Designing an antibody Fv against an Alistipes cupin domain

The starting design is an antibody Fv modelled against a cupin type-2 domain-containing protein from Alistipes sp.

Target sequence: MERTKAYKYLALASGFRNAKAEPFEVTVEPNDQPIHLNTHPDQEFNLVLVGSLQLQIAGNDIILNEGDSIYFDASKPHGMKALNNKNVKFLAIII

Starting design: VH: EVQLVESGGGLVQPGGSLRLSCAASGFTISDFDMHWVRQAPGKGLEWVASIDPDDDSTSYADSVKGRFTISADTSKNTAYLQMNSLRAEDTAVYYCARGGEGYPPVGNSLAYWGQGTLVTVSS VL: DIQMTQSPSSLSASVGDRVTITCRASQSRVKRIAWYQQKPGKAPKLLIYSTISLQSGVPSRFSGSRSGTDFTLTISSLQPEDFATYYCQQYKDDPWTFGQGTKVEIK

Structure prediction before any mutation:
Amino acid sequence: MERTKAYKYLALASGFRNAKAEPFEVTVEPNDQPIHLNTHPDQEFNLVLVGSLQLQIAGNDIILNEGDSIYFDASKPHGMKALNNKNVKFLAIII
Amino acid sequence: EVQLVESGGGLVQPGGSLRLSCAASGFTISDFDMHWVRQAPGKGLEWVASIDPDDDSTSYADSVKGRFTISADTSKNTAYLQMNSLRAEDTAVYYCARGGEGYPPVGNSLAYWGQGTLVTVSS
Amino acid sequence: DIQMTQSPSSLSASVGDRVTITCRASQSRVKRIAWYQQKPGKAPKLLIYSTISLQSGVPSRFSGSRSGTDFTLTISSLQPEDFATYYCQQYKDDPWTFGQGTKVEIK
């Protein structure tokens, strides 16, 4: 089980060697900190499983509710927060 | 300000034991993976062990499995490395490190490091 | 295990030079790496995470890139404080592995 300050995540296919896509189950807990922006040289698909997610991507704010999805260029600055003071859980696929 | 301070290094005979401590300040260790990385004199870096202090899940390099145990005491904000059955090849500076902030896959980079503590295993 | 092979093992350069260090991953599933700087007697310091992203406080003369299994650290204009040993690291699979290091020395 892997964790950062803002994110708890579980790799879902770590046993598949040379996978082209990397799926994670990600949980974001509510916090009062500013959104921390990251970049990585990948494409990313997110599907919200539980709760609501605020995604900042390339200077845009996007709200994703349960069942909403987005596909984006992760080399652009992006970051996430949980909304409504509740945990959000989403599927992230990194390609 | 994030700080990590290692202690507990020293001279020990082969077959002996030492416990290293990594006192953390400026963050709560239950929020991050904690790691030990070692560097033998004049050599490169070698990952040793990792722990998620929230659920106590651990992983180890093959060279130390069964001999070393990583642990965390969240009430003391401190990670530990118990080293048993020490061998000469375990001689190294041992660094404690914390994962980075941010979204995967960035969380496994070693964003903050302590100053290191020297372990010398010699007869 | 995934091997990370750095080149060159050492180089000499002058202040103001453009310096390039390469790290090759033995497996194509390594898509992202970190770069560290280490000065004698000091702990490593994270420079670059996720191949391209600068750690907070790292000068913009440092940059990273990837081409296939080759990852590159570039210092666009070498400064006196940049003379150090540089390591790459993969964190895709256990065990996490580092390159053997590249020592950048003053010419």
């Amino acid at each position: 089980m892997e964790r950062t300050k803002a994110y708890k995540y579980l790799a879902l296919a770590s046993g598949f060697r040379n996978a082209k896509a990397e799926p994670f189950e990600v949980t974001v807990e509510p916090n009062d900190q500013p959104i921390h922006l990251n970049t990585h040289p990948d494409q990313e698909f997110n599907l919200v499983l539980v709760g609501s997610l605020q995604l900042q991507i390339a200077g845009n704010d996007i709200i994703l509710n349960e069942g909403d999805s987005i596909y984006f260029d992760a080399s652009k600055p992006h970051g996430m927060k949980a909304l409504n003071n509740k945990n959000v859980k989403f599927l992230a696929i990194i390609i | 300000e994030v700080q990590l301070v290692e202690s507990g290094g020293g001279l020990v005979q082969p077959g002996g034991s030492l416990r290293l401590s990594c006192a953390a300040s400026g963050f709560t260790i239950s929020d991050f993976d904690m790691h030990w990385v070692r560097q033998a004199p004049g050599k490169g870096l070698e990952w040793v062990a990792s722990i998620d202090p929230d659920d106590d899940s651990t992983s180890y390099a093959d060279s130390v499995k069964g001999r070393f145990t990583i642990s965390a005491d969240t009430s003391k904000n401190t990670a530990y490395l118990q080293m048993n059955s020490l061998r000469a090849e375990d001689t190294a500076v041992y660094y404690c490190a914390r994962g980075g902030e941010g979204y995967p896959p960035v969380g496994n980079s070693l964003a903050y490091w302590g100053q290191g503590t020297l372990v010398t295993v010699s007869s | 295990d995934i091997q990370m092979t750095q080149s060159p093992s050492s180089l000499s350069a002058s202040v103001g030079d453009r310096v390039t260090i390469t790290c090759r991953a033995s497996q194509s599933r390594v898509k992202r790496i970190a770069w560290y700087q280490q000065k004698p007697g000091k702990a490593p310091k994270l420079l670059i995470y996720s191949t391209i992203s600068l750690q907070s406080g790292v000068p913009s003369r440092f940059s990273g890139s990837r081409s296939g299994t080759d990852f590159t650290l570039t210092i666009s204009s070498l400064q006196p404080e940049d003379f150090a040993t540089y390591y790459c690291q993969q964190y895709k699979d256990d065990p996490w592995t580092f390159g053997q290091g590249t020592k950048v020395e003053i010419k």

Binder residues are marked HC (heavy chain) or LC (light chain); unmarked residues belong to the target. Numbering runs sequentially along each chain. All structures and outcomes here are computed predictions, untested by experiment.

CDR-H3 lies against the target's strands, with HC Y103 touching Y7, E44, M80 and F90 and hydrogen bonding to E44. HC F32 and HC E101 meet the N-terminal loop at K5. CDR-L2 covers the loop from T39 to P41, while LC R32 and LC K92 pair with acidic residues nearby.

Step 1. The first variant is HC D52E/LC S50E. HC D52 has no steady contact, and LC S50 rests against H40. The predicted effect on binding, relative to the start, is to reduce it. The model cannot place the variant reliably. A longer, acidic side chain at LC 50 may fit poorly beside a loop that already carries D42. The starting design is retained.

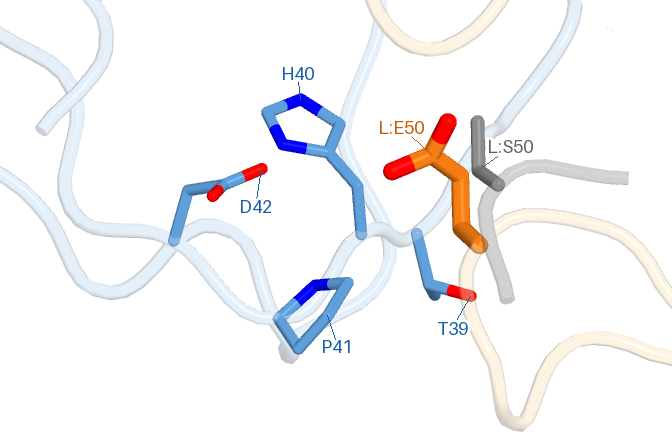
LC S50E near target T39, H40, P41 and D42, with the old side chain gray, the new one orange and target residues blue. Dashes in these pictures mark polar contacts in a single prediction; some don't hold up in repeat predictions, and the text doesn't count them.

Step 2. In HC G100E/V106I, the glycine has no lasting contact and the valine only grazes N38. If these substitutions are made, the binder is predicted to bind about equally well. The pose shifts: HC E100 touches M1, HC I106 reaches E22 and F24, and HC Y103 adds Y9, but LC R32 loses its salt bridge to E22. Gains and losses may cancel, and neither substitution is kept.

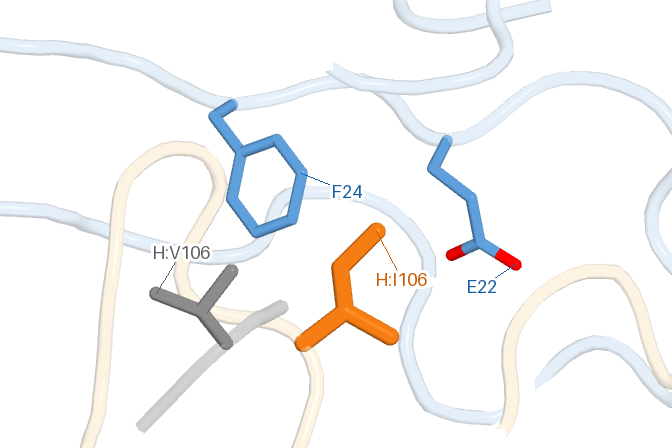
HC V106I beside target E22 and F24, with the old binder laid onto the new pose.

Step 3. HC D54S/Y103N changes an aspartate that brushes K8 and the tyrosine lying against Y7, E44, M80 and F90. The predicted binding outlook is negative. No dependable pose emerges. Asparagine is probably too short and polar to fill the ring's largely hydrophobic site, although the serine's share is unknown. The variant is dropped.

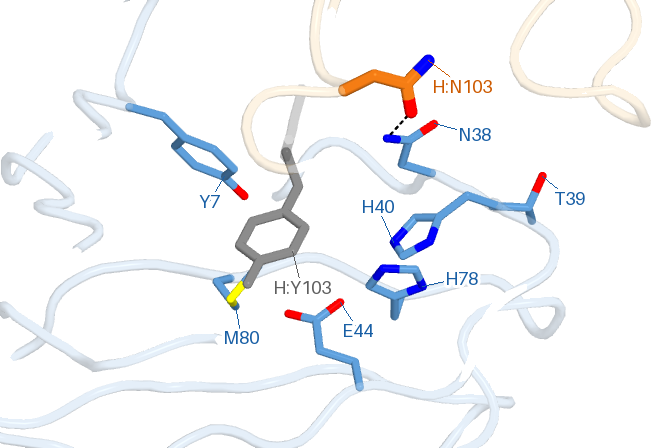
HC Y103N among target Y7, N38, H40, E44, H78 and M80.

Step 4. In HC D31W/LC R32Y, the aspartate skims R3, T4 and K5, while the arginine touches P41 and forms salt bridges with E22 and D42. According to the structural model, the pair increases binding. HC W31 lies against E2 and R3. LC Y32 contacts P41 and D42 and hydrogen bonds to the latter, and LC R66 gains a salt bridge to D42. The rings plausibly bury more loop surface while D42 stays paired. This becomes the best design so far.

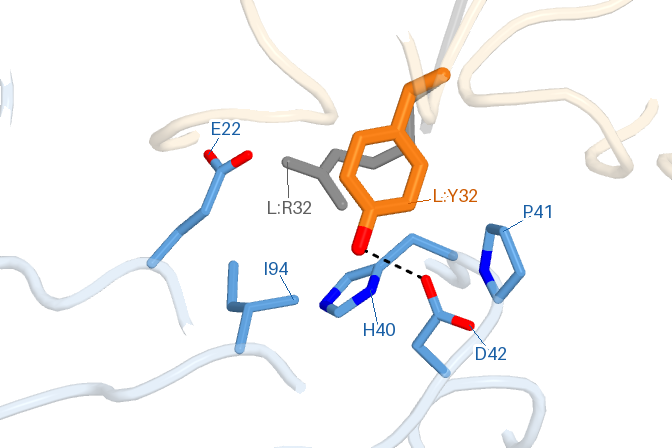
LC R32Y with target E22, H40, P41, D42 and I94.

Step 5. Next comes LC Y32I/Y49I/S53Q. LC Y32 holds P41 and D42, LC Y49 lightly touches N38, and LC S53 hydrogen bonds to T39, including its backbone. What this variant does to predicted binding is reduce it sharply. Its placement is uncertain. Isoleucine cannot supply tyrosine's hydrogen bond, and glutamine may be too long for the serine's role. None is kept.

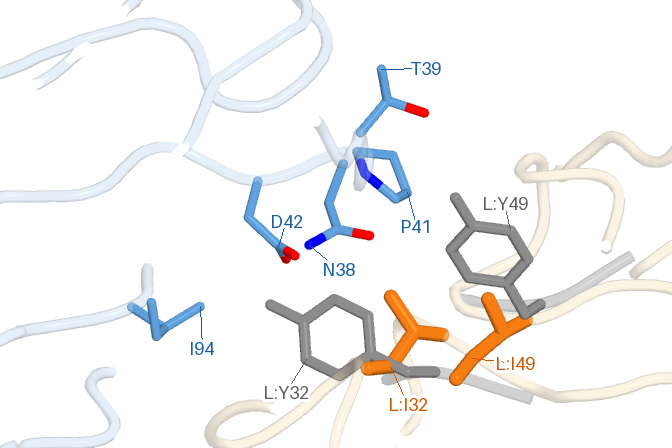
LC Y32I/Y49I near target N38, T39, P41 and D42.

Step 6. HC P104T/V106L/LC Y49F alters a proline against Y9, a valine now against H40, and the tyrosine grazing N38. With these substitutions, the binder is expected to bind far better. HC T104 makes a backbone hydrogen bond to Y9, HC L106 packs against E22, F24 and I94, and LC F49 settles against N38. Elsewhere, HC W31 bonds to the R3 backbone, HC E101 makes a backbone bond to N38, and HC Y103 reaches H78, though LC Y32 loses its packing with D42. Replacing proline frees a backbone NH, and leucine reaches farther than valine; both may help seat CDR-H3. All three are carried forward.

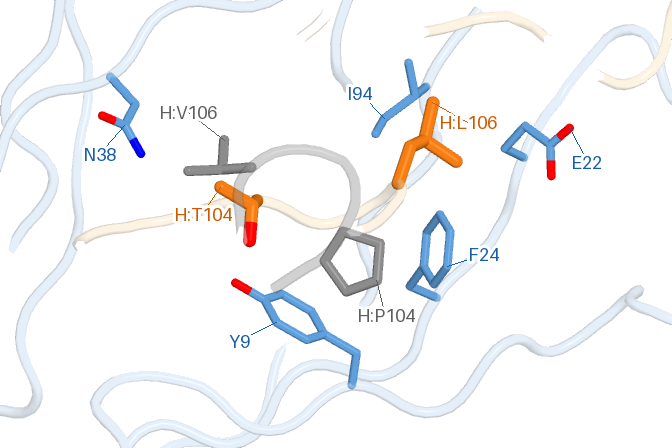
HC P104T/V106L with target Y9, E22, F24, N38 and I94, the old binder laid onto the new pose.

Step 7. In HC L106I/LC S28F/Y32S, the leucine covers E22, F24 and I94, the serine bonds to N18, and the tyrosine hydrogen bonds along H40, P41 and D42. The computed outlook for binding is strongly negative. The model finds no convincing arrangement. Losing the tyrosine's ring and the bond to N18 could explain this, so the isoleucine need not be responsible. The step 6 design stays.

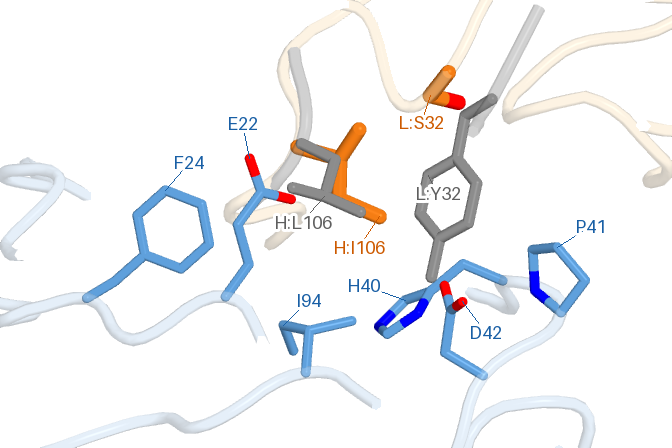
HC L106I/LC Y32S near target E22, F24, H40, P41, D42 and I94.

Step 8. HC E101N/L106N/LC Y32Q replaces that same leucine and tyrosine, plus a glutamate that touches H36 and makes a backbone bond to N38. According to the model, binding decreases greatly. The complex is poorly defined. Amides can hydrogen bond, but probably offer too little nonpolar surface for F24, I94 and P41. The variant is set aside.

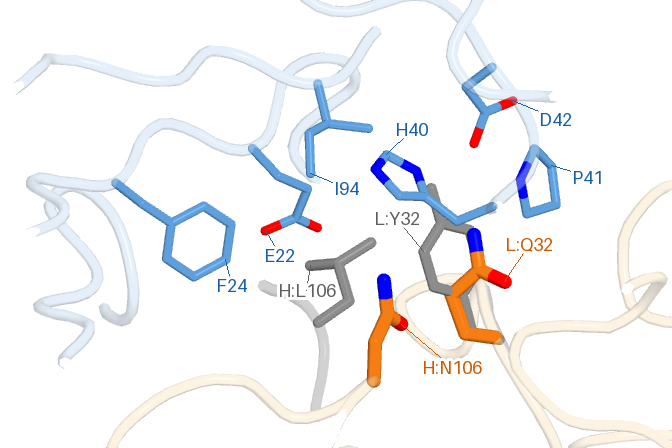
HC L106N/LC Y32Q, laid onto the earlier pose, with target E22, F24, H40, P41, D42 and I94.

Step 9. In HC D54Y/E101K/LC I52H, the aspartate now pairs with K8, the glutamate meets H36 and N38, and the isoleucine lies across H40, P41 and S75. The predicted effect is a large reduction in binding. No trustworthy pose results. Lysine brings positive charge near R3 and K5, and histidine may fit the isoleucine's site poorly. Nothing is carried forward.

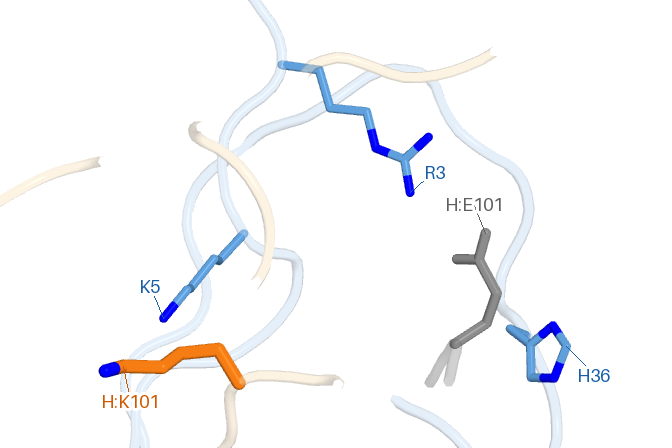
HC E101K, laid onto the earlier pose, near target R3, K5 and H36.

Step 10. HC D54G/LC K92R changes two salt-bridging residues, the aspartate paired with K8 and the lysine with E22. If both substitutions are made, the binder is predicted to bind better. LC R92 keeps the bridge to E22, while HC G54 has no steady contact. HC S30 bonds to the R3 backbone in place of HC W31, HC D52 packs against K5, and HC P105 leaves Y9. These contacts do not clearly explain the gain, though glycine may let CDR-H2 relax. This is now the best design so far.

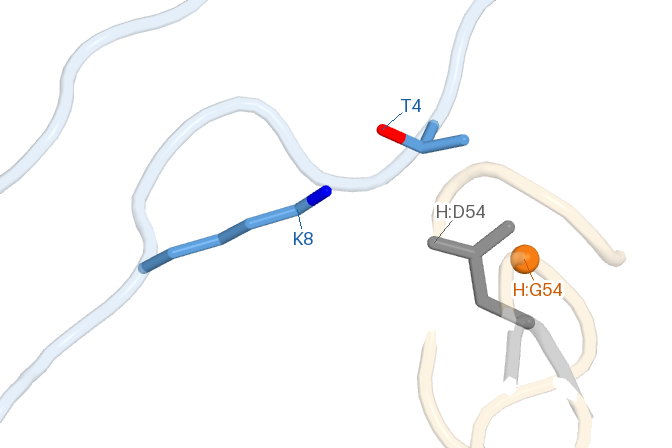
HC D54G near target T4 and K8.

Step 11. In HC D52Y/LC F49Y, the aspartate touches K5 and forms a salt bridge with it, and the phenylalanine rests on N38. The modelled binding outlook is strongly negative. HC Y52 still touches K5, as HC W31 now does, and LC Y49 adds a hydrogen bond to N38. However, the salt bridge is gone and LC T51 leaves P41. Packing against K5 seems a poor replacement for pairing its charge. Neither substitution is kept.

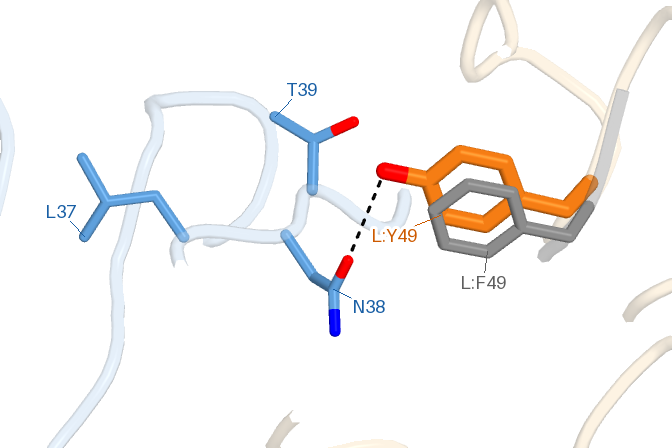
LC F49Y beside target L37, N38 and T39.

Step 12. HC S30T/T104P alters the serine bonded to the R3 backbone and the threonine whose backbone bonds to Y9. The structural model predicts a steep decrease in binding. The variant has no well-defined position. Proline lacks a backbone NH and restricts the loop, which fits the reading of step 6, although HC T30 may contribute. The step 10 design stays.

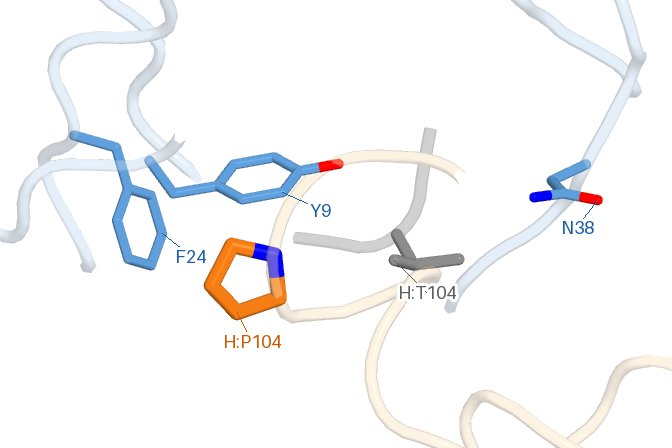
HC T104P, laid onto the earlier pose, with target Y9, F24 and N38.

Step 13. In HC G54S/Y103F, the glycine has no regular partner. The tyrosine now contacts Y7, Y9, V26, E44, H78, M80 and F90, hydrogen bonding to E44 and, through its backbone, to N38. What the pair does to predicted binding is reduce it greatly. No reliable complex is found. Phenylalanine keeps the ring but lacks the hydroxyl, suggesting that the bond to E44 matters. However, HC S54 also accompanied the other replacement of this tyrosine, in step 3, and may share the cost. Both are discarded.

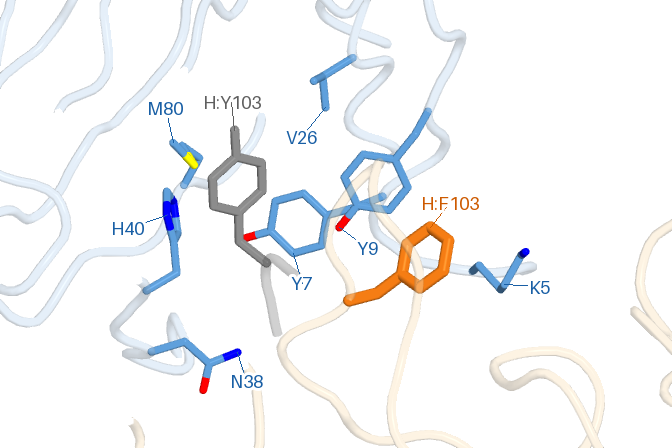
HC Y103F, laid onto the earlier pose, among target Y7, Y9, V26, N38, H40 and M80.

Step 14. HC G102Y/LC T51L enlarges a glycine that skims Y7, Y9, H36 and N38 and a threonine that touches P41. With these substitutions, the binder is expected to bind much worse. The model cannot settle on a pose. The glycine's surroundings probably leave no room for a ring, and leucine may crowd P41. The variant is dropped.

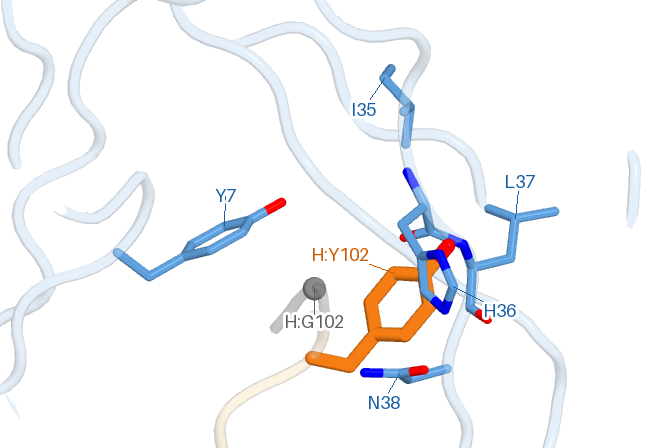
HC G102Y, laid onto the earlier pose, near target Y7, H36, L37 and N38.

Step 15. HC D33N/D52S replaces both aspartates that form salt bridges with K5. The predicted outlook for binding is strongly negative. The binder's placement becomes uncertain. Both new side chains are polar but neutral, so the likely cause is the loss of charge pairing with K5. The aspartates stay.

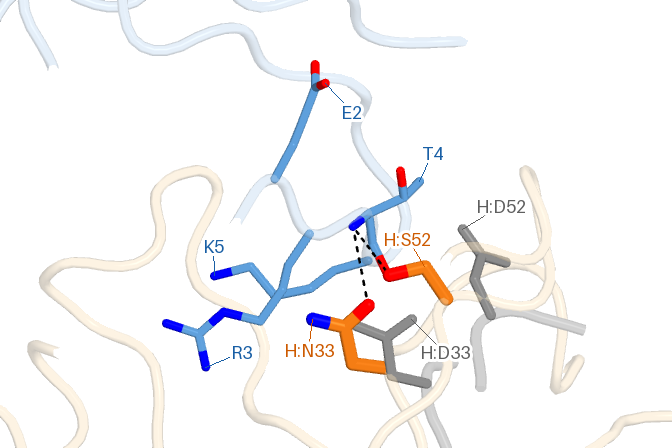
HC D33N/D52S near target E2, R3, T4 and K5.

Step 16. In HC S30Y/D33N/G54R, the serine bonds to the R3 backbone, the aspartate pairs with K5, and the glycine has no steady contact. According to the model, binding decreases. Neither HC Y30 nor HC N33 holds a contact, and HC R54 only brushes Y7 and K8. HC W31 gains K5, but HC D52 loses it, salt bridge included. Removing an acid and adding a base probably suits this positive stretch poorly. None is kept.

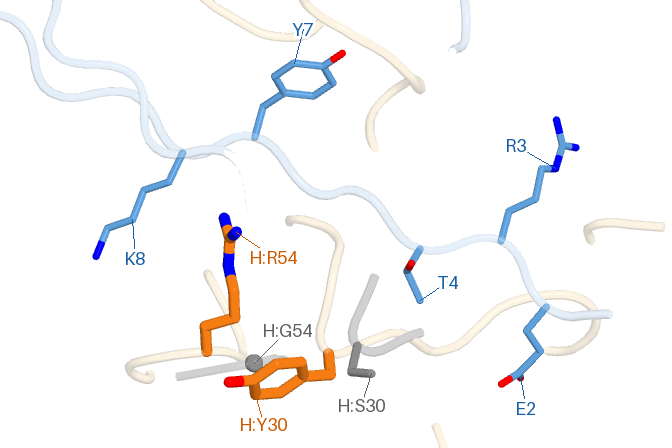
HC S30Y/G54R near target R3, T4, Y7 and K8.

Step 17. LC Y32V/T51N changes the tyrosine bonded along H40, P41 and D42 and the threonine against P41. The computed effect on binding is to reduce it. LC V32 retains only P41, which LC N51 scarcely reaches. HC P105 regains Y9, but HC L106 loses E22, LC F49 loses N38 and LC I52 loses H40. The tyrosine's hydrogen bonds may help hold neighbouring contacts in place. The best design so far is unchanged.

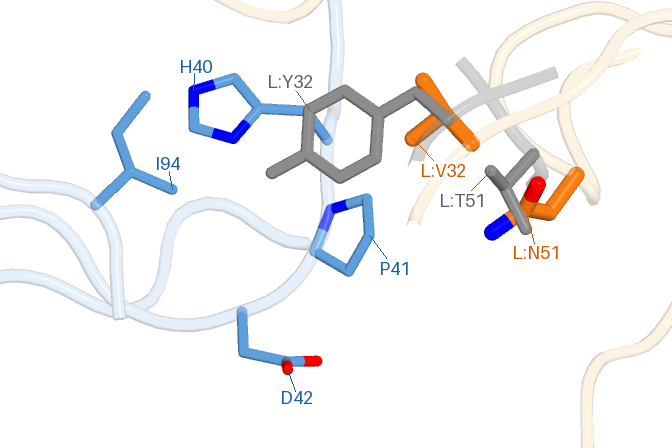
LC Y32V/T51N with target H40, P41, D42 and I94.

Step 18. HC Y103V/T104Y replaces the tyrosine nestled among the strands and bonded to E44, along with the threonine bonded to Y9. If this pair is introduced, the binder is predicted to bind far worse. No credible pose is obtained. Valine probably underfills the site and cannot bond to E44, and a ring one position along seems unable to compensate. The variant is not kept.

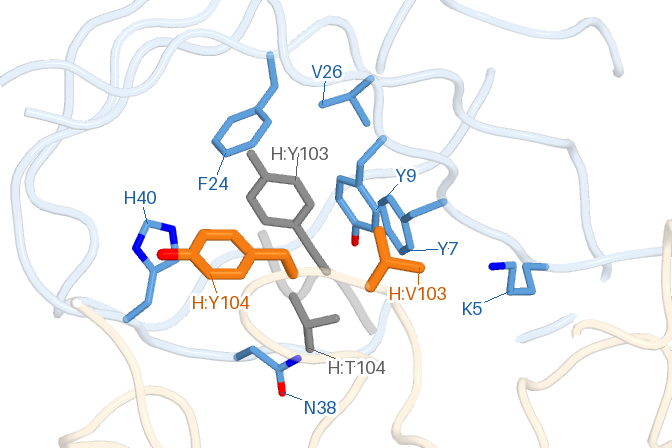
HC Y103V/T104Y, laid onto the earlier pose, among target Y7, Y9, F24, V26, N38 and H40.

The best design overall comes from step 10 and carries HC D31W/D54G/P104T/V106L and LC R32Y/Y49F/K92R. It is predicted to bind far better than the start, and its interface is modelled with confidence.

Final design: VH: EVQLVESGGGLVQPGGSLRLSCAASGFTISWFDMHWVRQAPGKGLEWVASIDPGDDSTSYADSVKGRFTISADTSKNTAYLQMNSLRAEDTAVYYCARGGEGYTPLGNSLAYWGQGTLVTVSS VL: DIQMTQSPSSLSASVGDRVTITCRASQSRVKYIAWYQQKPGKAPKLLIFSTISLQSGVPSRFSGSRSGTDFTLTISSLQPEDFATYYCQQYRDDPWTFGQGTKVEIK

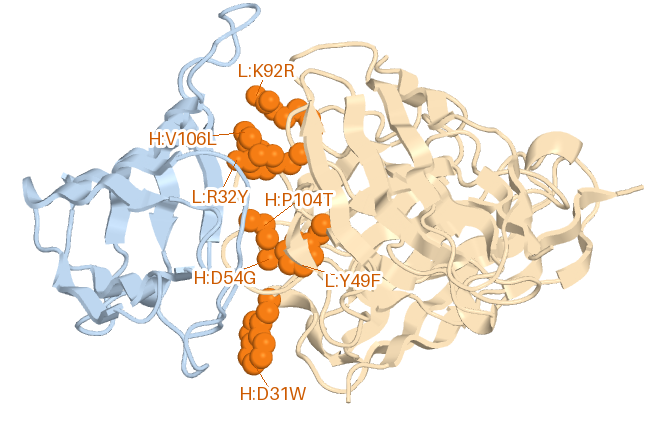
The final complex, with the target pale blue, the binder pale orange and side chains that differ from the start as orange spheres.

Since substitutions were always made together, what this target wants must be inferred. At the strands, the predictions favor tyrosine at HC 103, filling the site lined by Y7, M80 and F90 and bonding to E44. Beside it they favor glycine at HC 102, threonine with its free backbone NH at HC 104, and leucine at HC 106 against F24.

Along the loop from N38 to D42, they favor tyrosine at LC 32, phenylalanine at LC 49, isoleucine at LC 52 and compact side chains at LC 50, 51 and 53. At the N-terminal loop, they favor tryptophan at HC 31 and aspartates at HC 33 and 52 for K5, with glycine at HC 54. Arginines at LC 66 and 92 complement D42 and E22.

The predictions weigh against replacing the tyrosine at HC 103 or LC 32, adding bulk at HC 102, returning proline to HC 104, and removing acids or adding bases near K5 and K8.